# Mutating a minibinder against the AP complex sigma subunit

The target, AP complex subunit sigma from Amniota: MIKAILIFNNHGKPRVSKFYQPYSEDTRQQIIRETFHLVSKRDENVCNFLGGLLIGGSDNKLIYRHYATLYFVFCVDSSESELAILDLMQVFVETLDKCFENVCELDLISHVDKVHNILAEMVMGGMVLETNMNEIVTQIDAQNKLEKSEAGLAGAPAHRDAYIFSN

The starting design, an 80-residue minibinder: PSEYERIFARLLKEYPNLVRLLKRNVGELLANGFEVLKAEEREEDGRKVIEVVFLTDDEIITAVVSVDGKMRVTVEKLPV

Modelled complex:
């Protein structure tokens, strides 16, 4: 089962955190700190996984990649295949890139709800639901079109208005 | 996360154009990661502004965005 999915920047700031176990807030913060500590210390030439870890009080493993300035980390139990999780992580990253057009850290902060919607199409209760990127993107695109239509209806500023804090 | 990280996230949701303005004006300065030291909505000379202060590896970046979309940016180098 997948226990958590985390995205950090190079400063160790979590930009996305999703937990699939009922951890206390203190435990969640401990997992976030410990996970960054472990992955940020490793050379780029070391393998993309760490096993035999007592993260969250259980024997778990971390499967991670460093994409430009962001660390993508999946915390999973021993039942999950490392290669299968790396493939899933690649689908997740490519889906983000398609949805945000050159995704950056600011996009993750401003649109964390969309990131969680993408994760909800892929993973439920720590179990993998969908690995087909085309299906995931189709569902997210339908959601984006609905939100764009509602924003236009919900009182976007008039075209004559130079107000640019909204729209 | 600090309280200012949460306030910044709320301001980005509240003002959808803010992310676009930040990417355009300070995107390169923030490209290697940042922390948010301050984020607030305030008045300056009777006008609403949004102030955000970022910490990068060696710089403090202050961005003040006015309602008309103009952004004032200051950069302060930190001593090593």
């Amino acid at each position: 089962m997948i226990k958590a999915i985390l995205i950090f920047n190079n400063h160790g700031k979590p930009r996305v955190s999703k937990f699939y176990q009922p951890y206390s807030e203190d435990t969640r913060q401990q997992i976030i700190r410990e996970t960054f500590h472990l992955v940020s210390k490793r050379d780029e030439n070391v393998c993309n996984f760490l096993g035999g870890l007592l993260i969250g009080g259980s024997d778990n493993k971390l499967i991670y990649r460093h994409y430009a300035t962001l660390y993508f980390v999946f915390c999973v139990d021993s039942s999950e295949s490392e290669l299968a999780i790396l493939d899933l992580m690649q689908v997740f990253v490519e889906t983000l890139d398609k949805c945000f057009e050159n995704v950056c850290e600011l996009d993750l902060i401003s649109h964390v709800d969309k990131v969680h919607n993408i994760l909800a199409e892929m993973v439920m209760g720590g179990m993998v639901l969908e690995t087909n990127m085309n299906e995931i993107v189709t569902q997210i695109d339908a959601q984006n079109k609905l939100e764009k239509s509602e924003a236009g209806l919900a009182g976007a500023p008039a075209h004559r208005d130079a107000y640019i804090f909204s729209n | 996360p600090s309280e200012y990280e949460r306030i910044f996230a709320r301001l980005l949701k509240e003002y959808p154009n803010l992310v676009r303005l930040l990417k355009r004006n300070v995107g390169e300065l923030l490209a290697n990661g940042f922390e948010v030291l301050k984020a607030e909505e305030r008045e300056e000379d009777g006008r609403k502004v949004i102030e955000v202060v970022f910490l990068t590896d060696d710089e403090i970046i202050t961005a003040v965005v006015s309602v008309d979309g103009k952004m004032r940016v200051t950069v302060e180098k930190l001593p090593v």

The site included a helical stretch of the target from Glu105 to Asp113, a strand-and-loop segment from Asn9 to Arg15, and a C-terminal loop around Phe165. The binder's Phe8, Leu12, Val19 and Phe34 covered the helical stretch, while its Glu5, Glu35 and Asp57 made polar contacts with the strand and loop.

Every structure and binding outcome described here was computed, not measured. Each mutant was compared with the template, the best design up to that point.

## 1. E5Q/K13F

E5Q/K13F gave a large predicted loss. In the binder's first helix, Glu5 had formed a salt bridge with target Arg15, and Lys13 another with target Asp113. Neither glutamine nor phenylalanine carries a charge, so both bridges became impossible, and the mutant could not be placed reliably on the target. Either mutation may have been responsible.

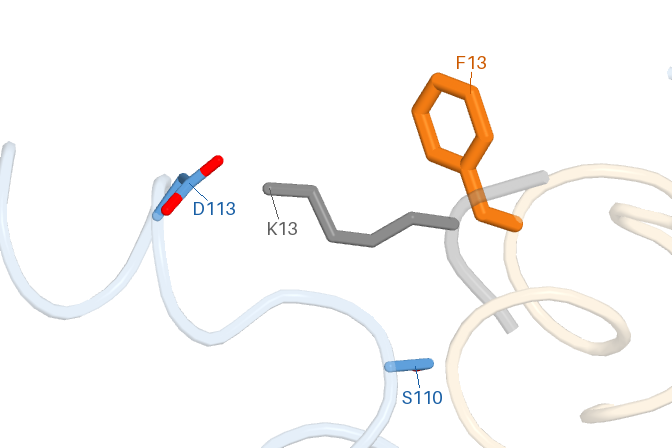
Binder K13F near target Ser110 and Asp113, with the old side chain gray, the new one orange and target residues blue, as in all close-ups. Throughout, dashed lines are the polar contacts of just the one model drawn; the description keeps to bonds found in a majority of the models.

## 2. N17M/T62E

A predicted gain followed N17M/T62E, and this mutant became the template. Asn17, in the binder's second helix, had rested against target Phe165, whereas methionine found no lasting partner. Position 62, in the third strand, had none before or after. Binder Leu22 gained contact with target Leu106, while binder Val19 lost Leu106 and Ser110. These exchanges did not clearly explain the gain.

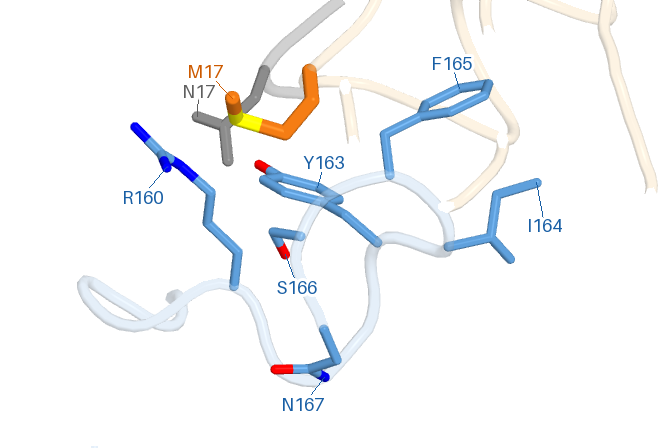
Binder N17M with target Arg160 and Tyr163 through Asn167.

## 3. L55Q/D57T

L55Q/D57T brought a large predicted loss. Both binder positions faced target His11: Leu55 grazed it from the second strand, and Asp57 hydrogen-bonded to it from a loop. The mutant had no dependable binding mode. Threonine, uncharged and branched, may have been unable to replace the aspartate's bond, although a polar glutamine could also have unsettled the strand.

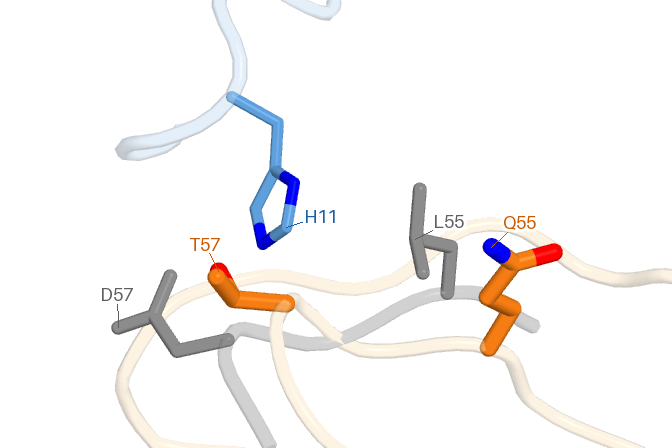
Binder D57T and L55Q beside target His11.

## 4. P16L/K48E

The predicted loss for P16L/K48E was large. Neither Pro16, in the loop before the binder's second helix, nor Lys48, in its second strand, had held a consistent target contact, yet the mutant's placement became uncertain. Lost contacts could not explain this. Proline restricts the backbone and may have shaped the loop, while the charge reversal at 48 may have mattered too.

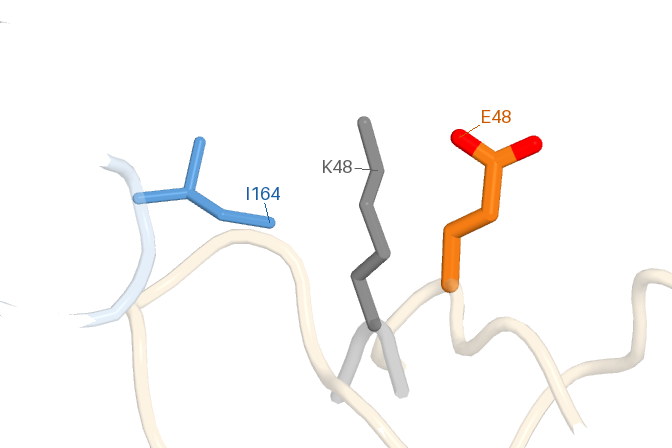
Binder K48E near target Ile164, with the mutant laid onto the template's pose.

## 5. M17N/E35M

M17N/E35M produced a predicted loss. Glu35, in the binder's first strand, had lain against target His11 and Lys13, hydrogen-bonding to the former and forming a salt bridge with the latter. Methionine kept the packing but neither polar interaction.

The restored Asn17 touched target Phe165 and hydrogen-bonded to its backbone. Binder Val19 regained Leu106 and Ser110, and binder Tyr15 reached target Asp161. A loss despite these additions suggested that the carboxylate at 35 mattered.

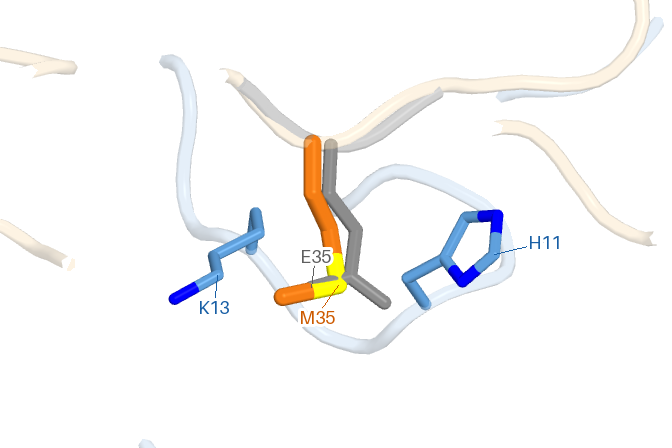
Binder E35M with target His11 and Lys13.

## 6. K13R/R20K

K13R/R20K left predicted binding essentially unchanged, and the template was kept. By now binder Lys13 only brushed target Ser110, Val112 and Asp113, and arginine made similarly faint contact with Ile109 and Ser110. Neither residue at 20, in the second helix, engaged the target consistently, though binder Val67 picked up Phe165. Both swaps preserved charge at the fringe of the interface, which probably made them easy to accommodate.

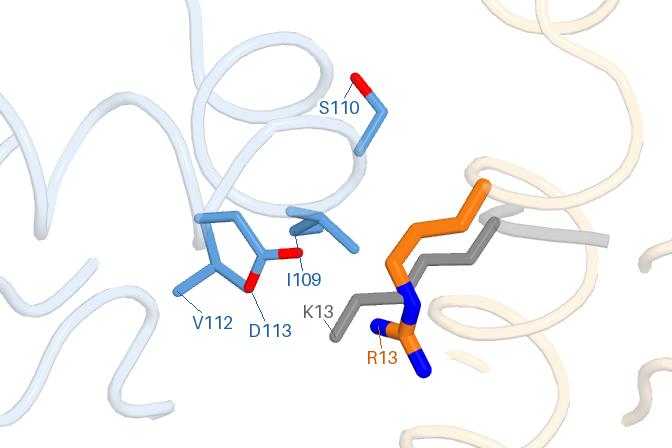
Binder K13R with target Ile109, Ser110, Val112 and Asp113.

## 7. E5D/L22F

With E5D/L22F came a predicted loss. Binder Asp5 kept the salt bridge to target Arg15 and added one to target Lys13, but binder Glu35 lost its own bridge to that lysine. In the second helix, Leu22 had sat against target Leu106, which phenylalanine scarcely reached. The rigid ring may have fitted poorly, or the shorter acid may have disturbed the charge network.

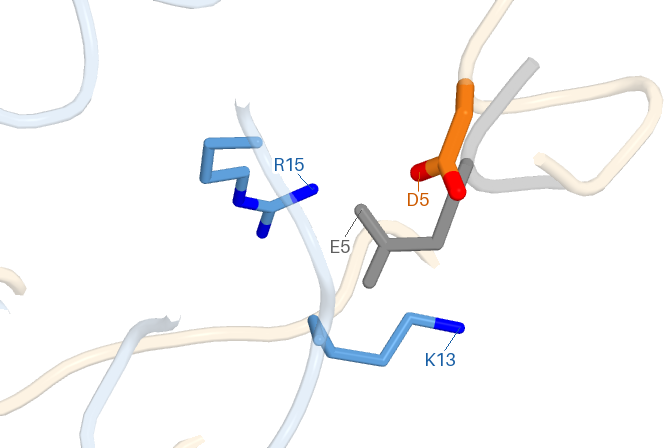
Binder E5D with target Lys13 and Arg15.

## 8. E35R/D68L

E35R/D68L led to a large predicted loss. Arginine put a positive charge where binder Glu35 had paired with target Lys13 and His11, and no reliable complex emerged. Binder Asp68, in a loop, had lacked a regular target partner. Repulsion at 35 would fit the milder loss seen with neutral methionine, but the accompanying mutations differed.

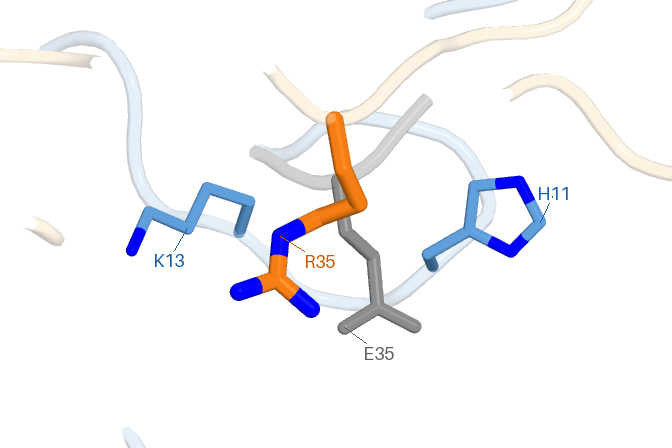
Binder E35R facing target His11 and Lys13.

## 9. S2D/K77R

S2D/K77R yielded a predicted gain and was carried forward as the template. Ser2, at the start of the binder's first helix, had made no persistent contact, whereas aspartate formed a salt bridge with target Lys13. Position 77, in the fourth strand, stayed out of the interface. Another acid beside the target's basic patch was the likeliest explanation, though the binder also shifted on the target and neither mutation was tested alone.

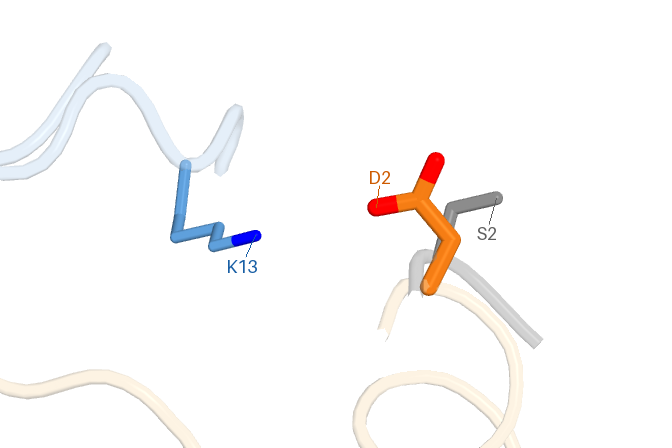
Binder S2D with target Lys13.

## 10. P16Y/E35T

A large predicted loss resulted from P16Y/E35T. Threonine is uncharged and shorter than glutamate, so it could not reproduce binder Glu35's salt bridge to target Lys13 and was unlikely to serve His11 as well. Binder Pro16 still had no stable target contact, but tyrosine removed its backbone constraint. The mutant's position was unresolved, and either change could have caused that.

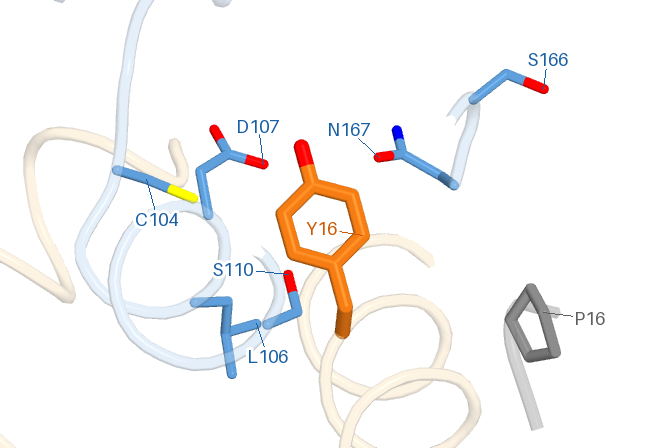
Binder P16Y with target Cys104, Leu106, Asp107, Ser110, Ser166 and Asn167, the mutant laid onto the template's pose.

## 11. P16L/N32H

P16L/N32H also registered a large predicted loss. Binder Asn32, in a loop, had made a backbone hydrogen bond with target Asn10 and leaned on Thr69. Histidine's bulkier ring may have crowded that spot, but the mutant's placement was too uncertain to tell. All three mutants replacing Pro16 had now fared badly with different partners, suggesting a structural role for the proline.

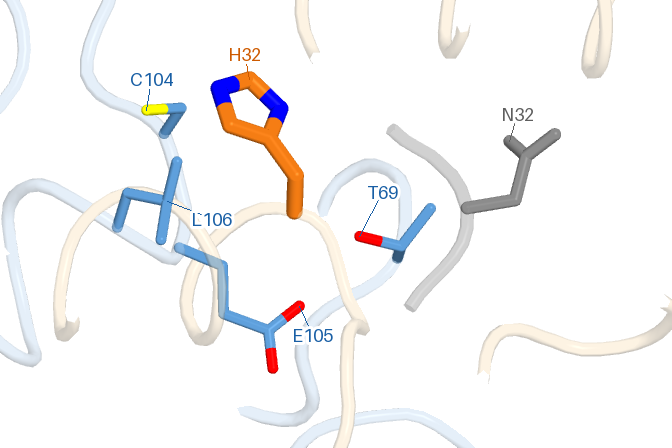
Binder N32H with target Thr69, Cys104, Glu105 and Leu106, the mutant laid onto the template's pose.

## 12. R6E/M17N

R6E/M17N gave a predicted gain, making it the new template. Position 6, in the binder's first helix, had no sustained target contact as either residue. Unlike Met17, Asn17 lightly touched target Tyr163 and Phe165. The binder shifted, and its Val19 again met target Leu106 and Ser110.

Glu6 made the helix more negative, which may have suited the target's basic patch at a distance. Since gains had accompanied both N17M and its reversal, neither residue at 17 was clearly preferable.

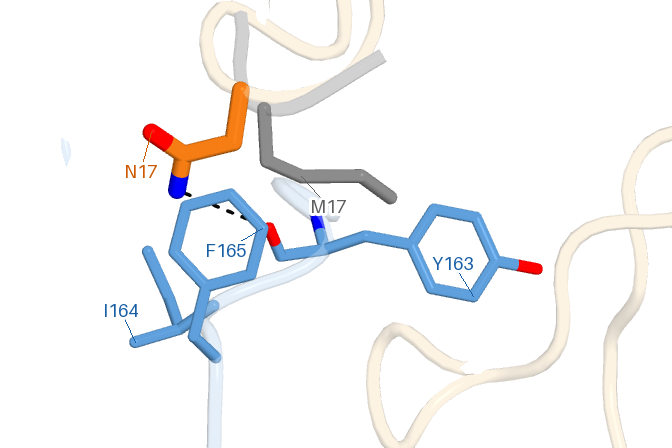
Binder M17N with target Tyr163, Ile164 and Phe165, the old binder laid onto the new pose.

## 13. F34D/D68F

For F34D/D68F, the prediction was a large loss. From a loop, binder Phe34 had linked two parts of the site, making backbone hydrogen bonds with target Asn9 and Arg15 and nestling against Glu105, Leu106 and Ile109. Aspartate would put a charge against hydrophobic side chains and near another acid, a plausible reason why no trustworthy complex appeared. However, binder Asp68 had by then acquired a backbone hydrogen bond with target Ser166, which phenylalanine may also have disrupted.

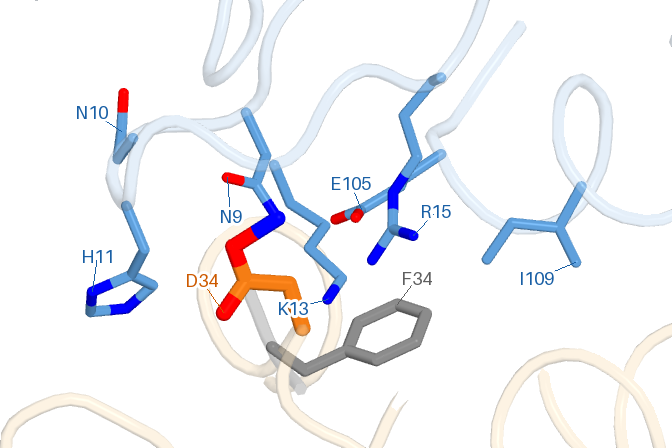
Binder F34D with target Asn9, Asn10, His11, Lys13, Arg15, Glu105 and Ile109.

## 14. Y15G/V67H

Y15G/V67H incurred a large predicted loss. Both binder loop residues faced the target's C-terminal loop: Tyr15 lay against Asp161 and Ala162, and Val67 skimmed Tyr163 and Ile164. Glycine removed the aromatic surface and would loosen the backbone beside Pro16, while histidine added polar bulk. With no clear docking arrangement for the mutant, these effects could not be separated.

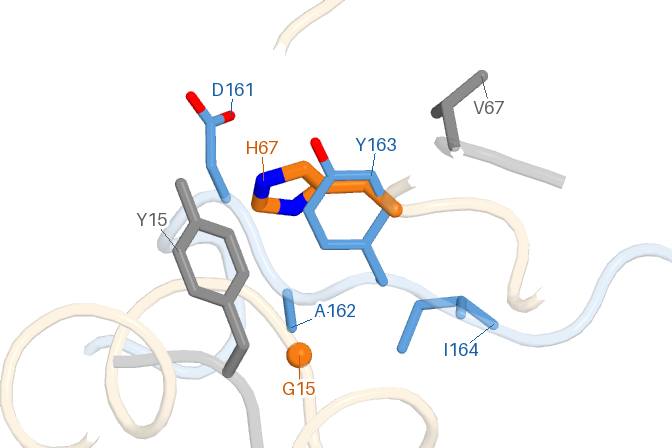
Binder Y15G and V67H with target Asp161 through Ile164, the mutant laid onto the template's pose.

## 15. V19S/K23F

The outcome of V19S/K23F, both in the binder's second helix, was a large predicted loss. Val19 had fitted against target Leu106 and Ser110, which the smaller, polar serine hardly reached. Phe23 kept Lys23's contact with target Cys104 but lost its salt bridge to Asp107, and the binder moved. Earlier templates had managed without the Val19 contacts, so the missing bridge may have been important, although serine could also have weakened the helix.

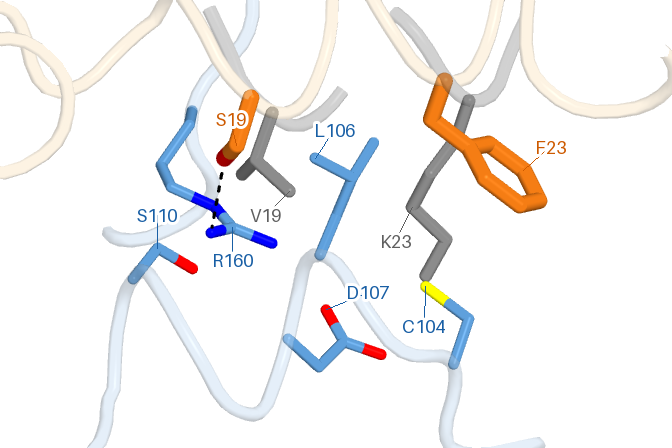
Binder K23F and V19S with target Cys104, Leu106, Asp107, Ser110 and Arg160.

## 16. D2K/R20K

D2K/R20K resulted in a predicted loss. Reversing the charge at binder position 2 removed the salt bridge with target Lys13. Binder Lys20 formed a new one with target Asp161, where Arg20 had merely grazed Phe165. Because R20K had appeared in the unchanged mutant 6, D2K was the likelier cause, consistent with the earlier gain from S2D/K77R.

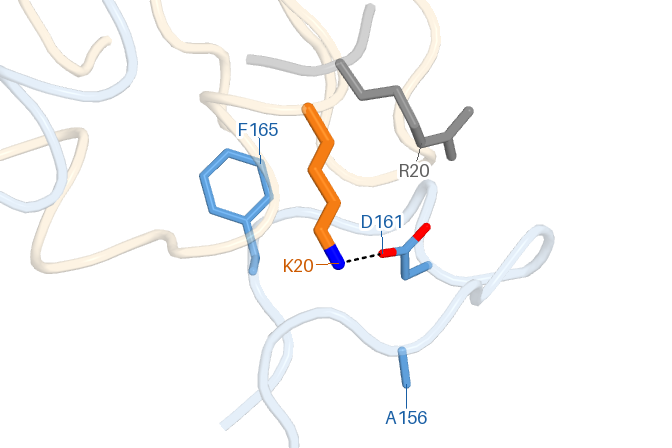
Binder R20K with target Ala156, Asp161 and Phe165.

## 17. E5Q/K70I

E5Q/K70I caused a large predicted loss. Binder Glu5 had lain against target Lys13 and formed a salt bridge with Arg15, while Lys70, in the fourth strand, had no regular target contact. The mutant could not be positioned with confidence. Glutamine has nearly glutamate's shape, so this second large loss involving E5Q pointed to the charge, particularly as the loss with Asp5 had been milder.

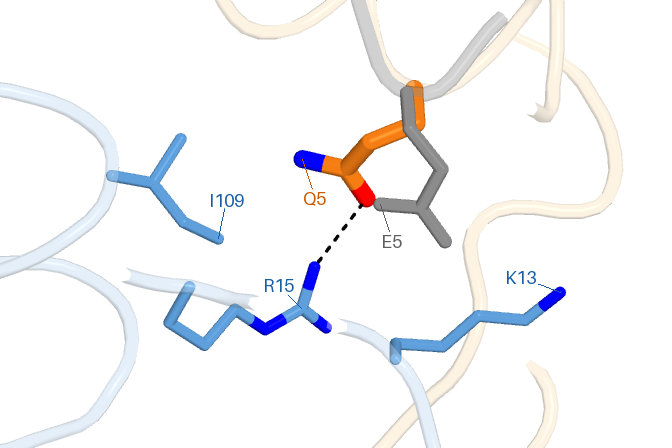
Binder E5Q with target Lys13, Arg15 and Ile109.

## The final design and the target's preferences

Mutant 12 was the best design overall: PDEYEEIFARLLKEYPNLVRLLKRNVGELLANGFEVLKAEEREEDGRKVIEVVFLTDDEIIEAVVSVDGKMRVTVERLPV

It differed from the start by S2D/R6E/T62E/K77R, position 17 having returned to asparagine. It showed a large predicted gain over the starting design, and its interface was modelled with confidence. Of the four changed residues, only Asp2 made a consistent target contact.

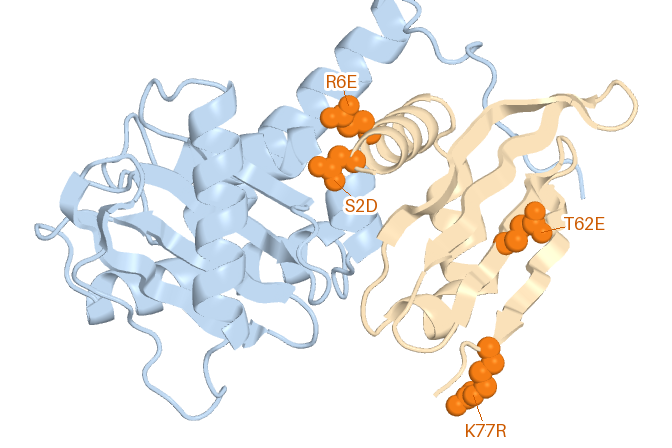
The whole final complex, with the target pale blue, the binder pale orange and side chains that differ from the start shown as orange spheres.

Mutations came in pairs, so preferences at single positions remained inferences. The predictions favored acidic side chains facing the target's His11, Lys13 and Arg15: Asp2, Glu5, Glu35 and Asp57 on the binder. They also favored hydrophobic cover for target Leu106 and Ile109, supplied by Phe34, Val19 and the unmutated Phe8 and Leu12, with Lys23 pairing with target Asp107 alongside.

Around the edges, binder Asn32 met target Asn10, while binder Tyr15, Leu21, Lys48 and Asp68 held the target's C-terminal loop. Pro16 appeared worth keeping despite its lack of direct contacts. The predictions disfavored neutralizing or reversing the acids, making Phe34 or Val19 polar, removing the charge at 23, and replacing the Tyr15–Pro16 loop residues.